The target is a DNA gyrase inhibitor from Oscillospiraceae, or possibly one domain of it. Its binding site consists of a helix, the loop that follows it and a second loop from earlier in the chain.

Target sequence: MKFYIQIKEITVPTCEVIYMRRTGAYGNKNRELMDNFKKWLRANHLYNSKTTIWAIPLDALYSTESSMCRYDVCAAKPKDHVYSSSEIQTREIQGGKYIVFLIPHTAESVMAAWQKCFEGTIQRKCILDTSRPVMECYRKELVDKHYCELYVPIL

Starting design, a 69-residue helical minibinder: NSSRSARRRRALYRFAGLSIGVLIKLIILTIEQIEERIENGDYDPRKIDALIDQVEDLIEALRRKIRKQ

All structures and binding changes here are computed, and none has been measured. Each mutant is compared with the reference, the best design so far. Edits are always in the binder, and residues numbered above 69 always belong to the target.

## Mutant 1: L12A

Binder Leu12, in helix 1, has no stable target contact. Does trimming it to alanine matter?

Prediction: Affinity is essentially unchanged in the model, and the reference stays. Ala12 makes no stable contact either, so this side chain probably contributes little.

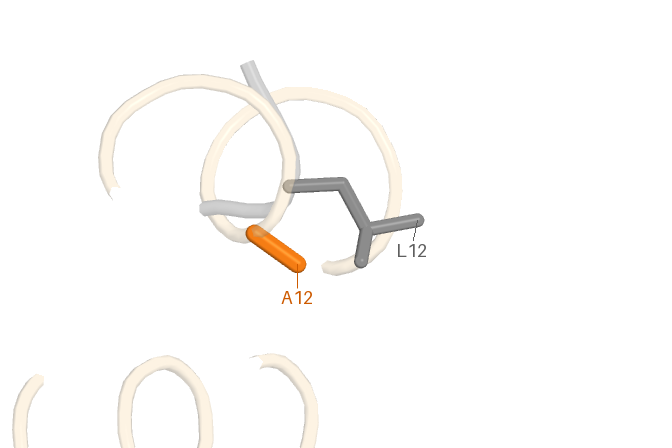
L12A, with no target residue near enough to draw; close-ups show old side chains in gray, new ones in orange and target residues in blue. The close-ups each come from a single predicted structure, whose polar contacts are dashed; the text goes by what most predictions agree on, which may be fewer bonds.

## Mutant 2: A16F+L29H

Ala16 in helix 1 grazes target Ala60 and Tyr62, while Leu29 in helix 2 rests on Gln123. What do two rings do here?

Prediction: The pair underperforms in silico and is dropped. No reliable binding arrangement emerges, so neither the contacts nor the responsible edit can be identified.

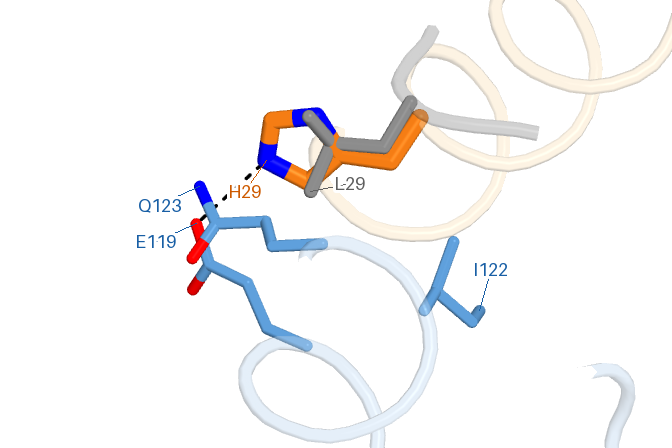
L29H with target Glu119, Ile122 and Gln123.

## Mutant 3: L18N

Leu18, in the binder's first loop, lies against Gln115 and Phe118. How does a polar amide compare?

Prediction: Predicted affinity decreases, so leucine stays. Asn18 hydrogen-bonds to the Gln115 backbone but leaves Phe118. The bond probably fails to repay the lost nonpolar packing.

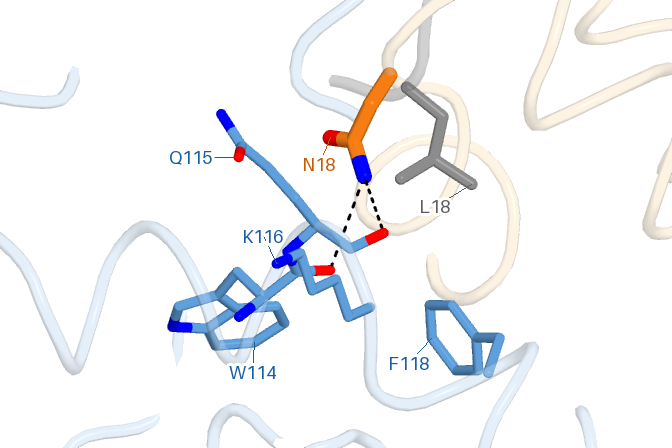
L18N with target Trp114, Gln115, Lys116 and Phe118.

## Mutant 4: Y13K

Tyr13 in helix 1 sits against target Asp59 and Ala60. What follows from exchanging its ring for a positive charge?

Prediction: Y13K is expected to enhance affinity and becomes the reference. Lys13 forms a salt bridge with target Asp59, and binder Arg10, Ala11 and Arg14 gain packing. These gains apparently outweigh the like charge of nearby Arg70.

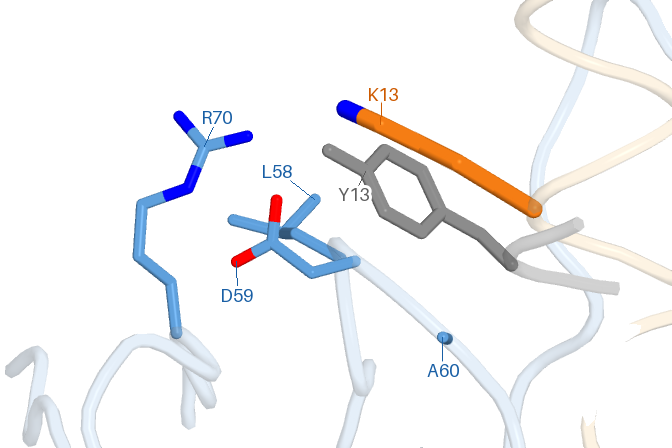
Y13K with target Leu58, Asp59, Ala60 and Arg70.

## Mutant 5: R14K+L29M

Arg14 in helix 1 touches Phe118 and Val134 and hydrogen-bonds to the Arg132 backbone. Leu29 meets Glu119 and Gln123. Are two conservative swaps interchangeable with the originals?

Prediction: Computed affinity falls, and neither edit is kept. Lys14 trades Val134 for Thr130 and adds a bond to the Asp129 backbone, while Met29 adds Ile122. These contacts do not explain the decline.

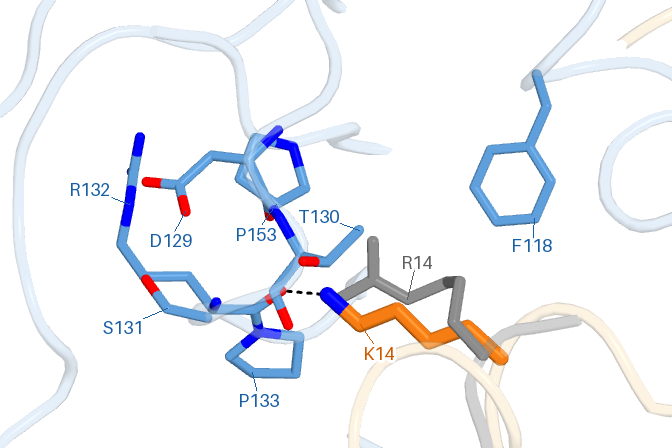
R14K with target Phe118, Asp129 through Pro133, and Pro153.

## Mutant 6: F15L+V22N

Phe15 in helix 1 nestles against Phe118 and Leu128, and Val22 in helix 2 just brushes Gln115. How do leucine and asparagine fare?

Prediction: This mutant underperforms in silico and is set aside. Leu15 keeps Phe118 but loses Leu128, while Asn22 stays peripheral. Poorer filling of the hydrophobic patch is plausible, though the edits are not separated.

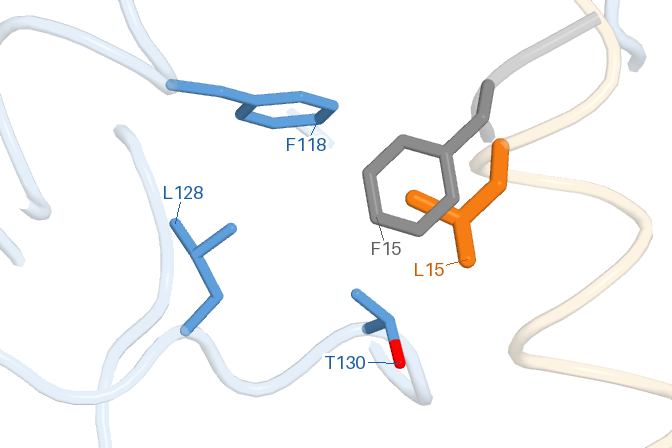
F15L with target Phe118, Leu128 and Thr130.

## Mutant 7: A11K

Ala11 in helix 1 touches Thr130. What does a long, charged side chain bring?

Prediction: A11K is expected to reduce affinity, so alanine remains. Lys11 adds a hydrogen bond to Thr130, but binder Arg14 loses Val134. The extra bulk may unsettle neighboring packing.

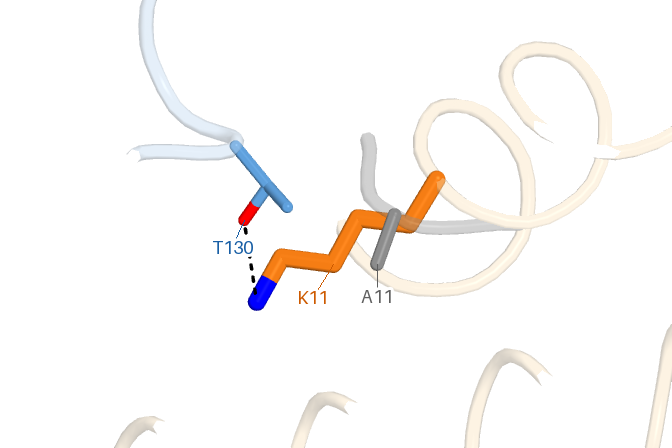
A11K with target Thr130.

## Mutant 8: F15T

Binder Phe15 still spans Phe118 and Leu128. What happens with a small, polar threonine there?

Prediction: Predicted affinity decreases sharply, and the edit is discarded. The binder shifts, leaving Thr15 only skimming target Thr64 and Glu65. Together with the leucine result, this suggests that the large ring anchors the binder.

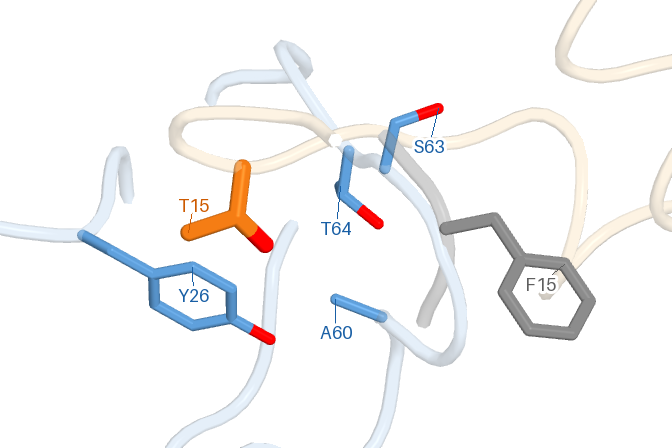
F15T with target Tyr26, Ala60, Ser63 and Thr64, the old binder overlaid on the new pose.

## Mutant 9: R7W

Arg7, early in helix 1, only grazes Thr130. How does tryptophan behave at this edge?

Prediction: R7W underperforms in silico, and arginine is retained. Trp7 finds no lasting partner, and binder Ala11 loses Thr130. This polar edge probably offers a large ring little to lie against.

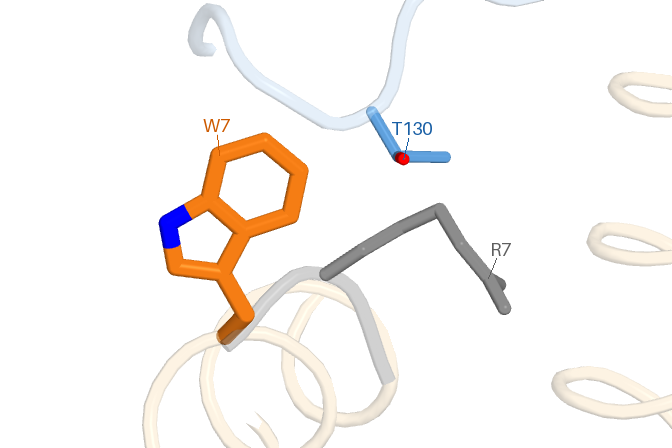
R7W with target Thr130.

## Mutant 10: Q54N

Gln54 in helix 3 leans on Leu128 and hydrogen-bonds to its backbone. What does shortening it by one carbon do?

Prediction: Predicted affinity increases greatly, making this the reference. Asn54 keeps the bond without the packing. Binder Phe15 gains Thr130, and Arg14 moves from Phe118 and Val134 toward Thr130 and Pro133. The shorter amide may let the binder settle better against this loop.

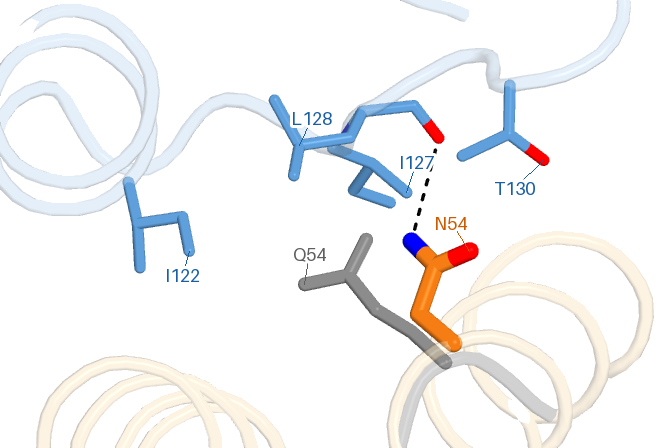
Q54N with target Ile122, Ile127, Leu128 and Thr130.

## Mutant 11: R10Y

Arg10 in helix 1 lies along Ser131. How does tyrosine compare?

Prediction: Modelled affinity drops, so Arg10 stays. Tyr10 makes only glancing contact with Thr130 and Ser131. A flexible side chain probably follows this polar loop better than a rigid ring.

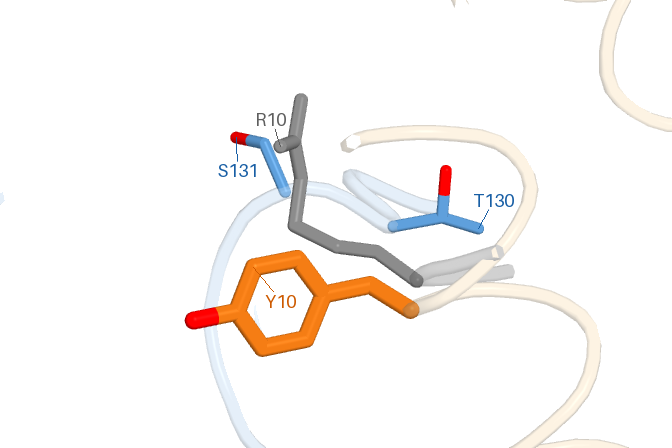
R10Y with target Thr130 and Ser131.

## Mutant 12: R14I

Binder Arg14 now touches Thr130 and Pro133 and bonds to the backbones of Thr130 and Arg132. What if it becomes purely hydrophobic?

Prediction: The two perform about equally in silico, and the reference stands. Ile14 gives up the hydrogen bonds but contacts Phe118 and Thr130, so nonpolar packing seems able to replace them.

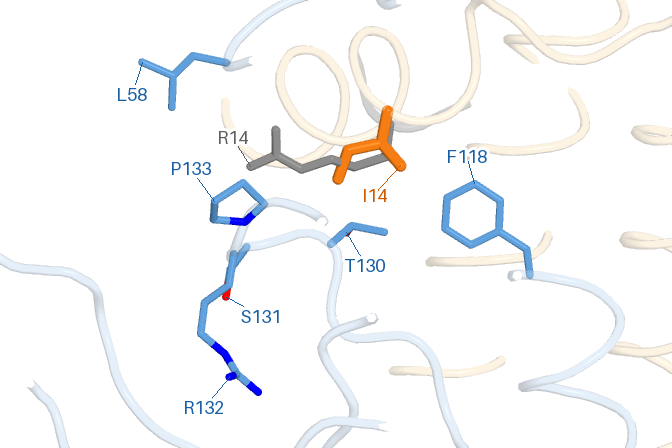
R14I with target Leu58, Phe118 and Thr130 through Pro133.

## Mutant 13: L29T

Binder Leu29 now rests on Glu119. What is the effect of threonine?

Prediction: L29T is expected to reduce affinity substantially and is not kept. Thr29 touches Ile122 instead, a swap that hardly explains so large a loss. Threonine's weaker helix propensity may contribute.

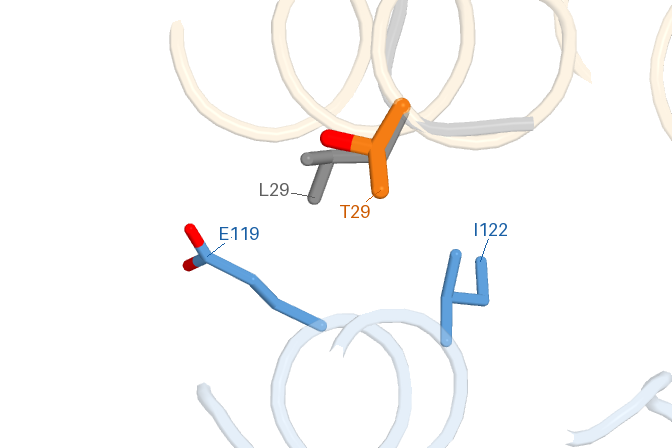
L29T with target Glu119 and Ile122.

## Mutant 14: N54H

Binder Asn54 hydrogen-bonds to the Leu128 backbone. How does histidine, another hydrogen-bond donor, fare?

Prediction: It underperforms in silico by a wide margin, so asparagine remains. His54 keeps the bond and presses on Leu128, but binder Phe15 loses Thr130 and Arg14 loses Pro133. As with glutamine, extra bulk may disturb the fit of helix 1.

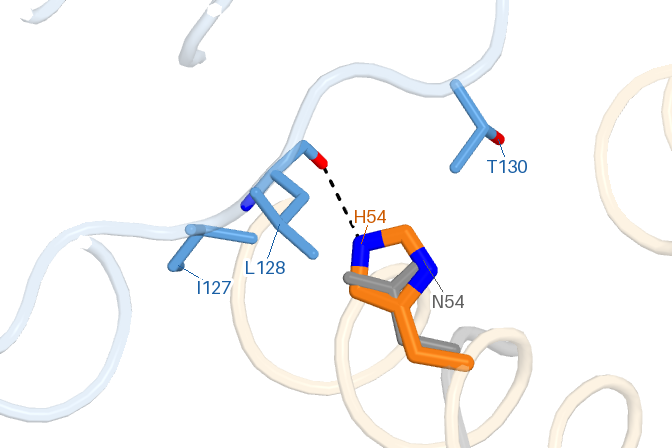
N54H with target Ile127, Leu128 and Thr130.

## Mutant 15: E36D

Glu36 in helix 2 lies against Lys125 and forms a salt bridge with it. Does the acid's length matter?

Prediction: Computed affinity stays about level, and Glu36 is retained. Asp36 has no stable contact, suggesting that this bridge is worth little.

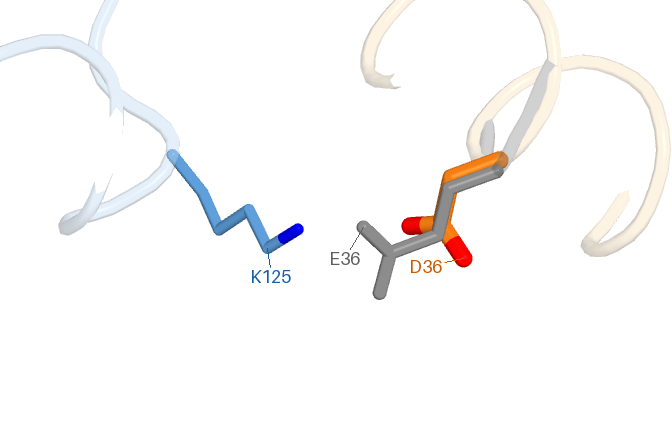
E36D with target Lys125.

## Mutant 16: E36A+N54L

Binder Glu36 pairs with Lys125, and Asn54 bonds to the Leu128 backbone. What results from making both nonpolar?

Prediction: Predicted affinity decreases steeply, and both edits are dropped. Ala36 loses the bridge, and Leu54 touches Leu128 without a hydrogen bond. Since the bridge seemed dispensable in E36D, N54L is the likelier cause, though it is not tested alone.

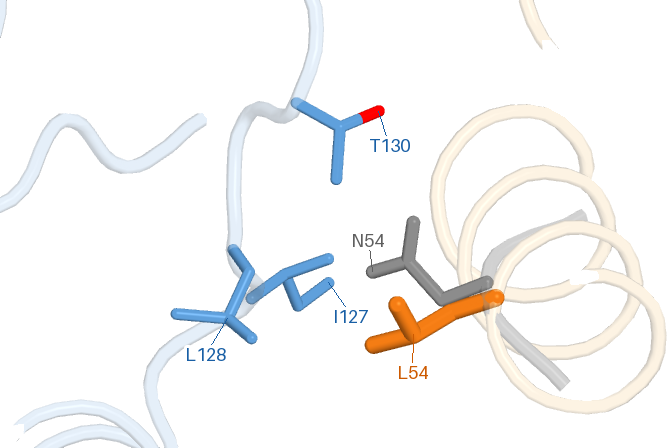
N54L with target Ile127, Leu128 and Thr130.

## Mutant 17: R14Y+V22K

Binder Arg14 engages Thr130, Arg132 and Pro133, while Val22 scarcely reaches Gln115. What do an aromatic ring and a long amine do?

Prediction: The pair outperforms the reference in silico and replaces it. Tyr14 lies against Trp114, Phe118 and Val134 and hydrogen-bonds to the Val134 backbone. Lys22 bonds to Gln115, and binder Arg7 engages Thr130 and Ser131, although binder Phe15, Leu18 and Leu29 each lose a contact. Tyrosine plausibly suits a hydrophobic patch bordered by backbone, but either edit could supply the gain.

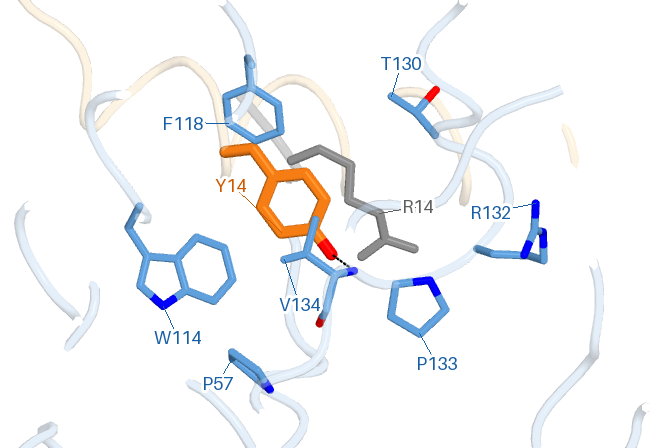
R14Y with target Pro57, Trp114, Phe118, Thr130, Arg132, Pro133 and Val134.

## Mutant 18: K22R

Binder Lys22 hydrogen-bonds to Gln115. Does arginine behave differently?

Prediction: Predicted affinity barely moves, so lysine stays. Arg22 exchanges that bond for a salt bridge with Glu119, but also lies against the positive Lys116. Attraction and repulsion may cancel.

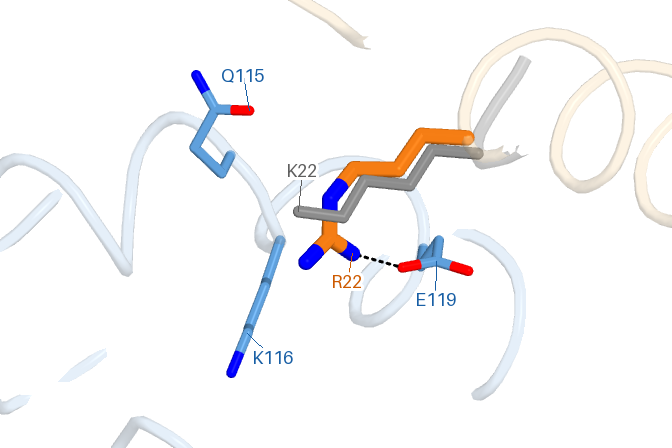
K22R with target Gln115, Lys116 and Glu119.

## What the predictions favor

The best design is mutant 17, carrying Y13K+R14Y+V22K+Q54N. It far outperforms the start in silico, with a confidently modelled interface.

Final sequence: NSSRSARRRRALKYFAGLSIGKLIKLIILTIEQIEERIENGDYDPRKIDALIDNVEDLIEALRRKIRKQ

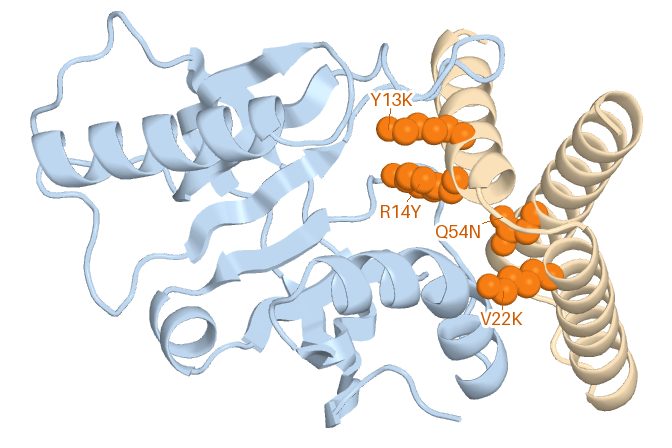
The final complex, target pale blue and binder pale orange, with side chains that differ from the start as orange spheres.

The predictions favor hydrophobic cover around target Phe118. Binder Phe15 spans Phe118 and Leu128, with Leu18 and Leu26 also lying on the target helix. Tyr14 extends the cover to Trp114 and Val134, though its benefit is seen only together with Lys22. Leucine remains preferred at binder position 29, despite having no steady contact in the final model.

At binder position 54, the Leu128 backbone appears to want a compact hydrogen-bonding partner, and asparagine gives the largest single gain. Lysine is favored over tyrosine at position 13, beside target Asp59, although the final model shows packing there without the salt bridge. Lysine and arginine serve about equally at position 22, while Leu12 and the Glu36 bridge seem to matter little.

The computed results argue against smaller or polar replacements at binder positions 15 and 18, threonine at 29, bulkier residues at 11 and 54, and aromatic rings in place of the arginines at 7 and 10.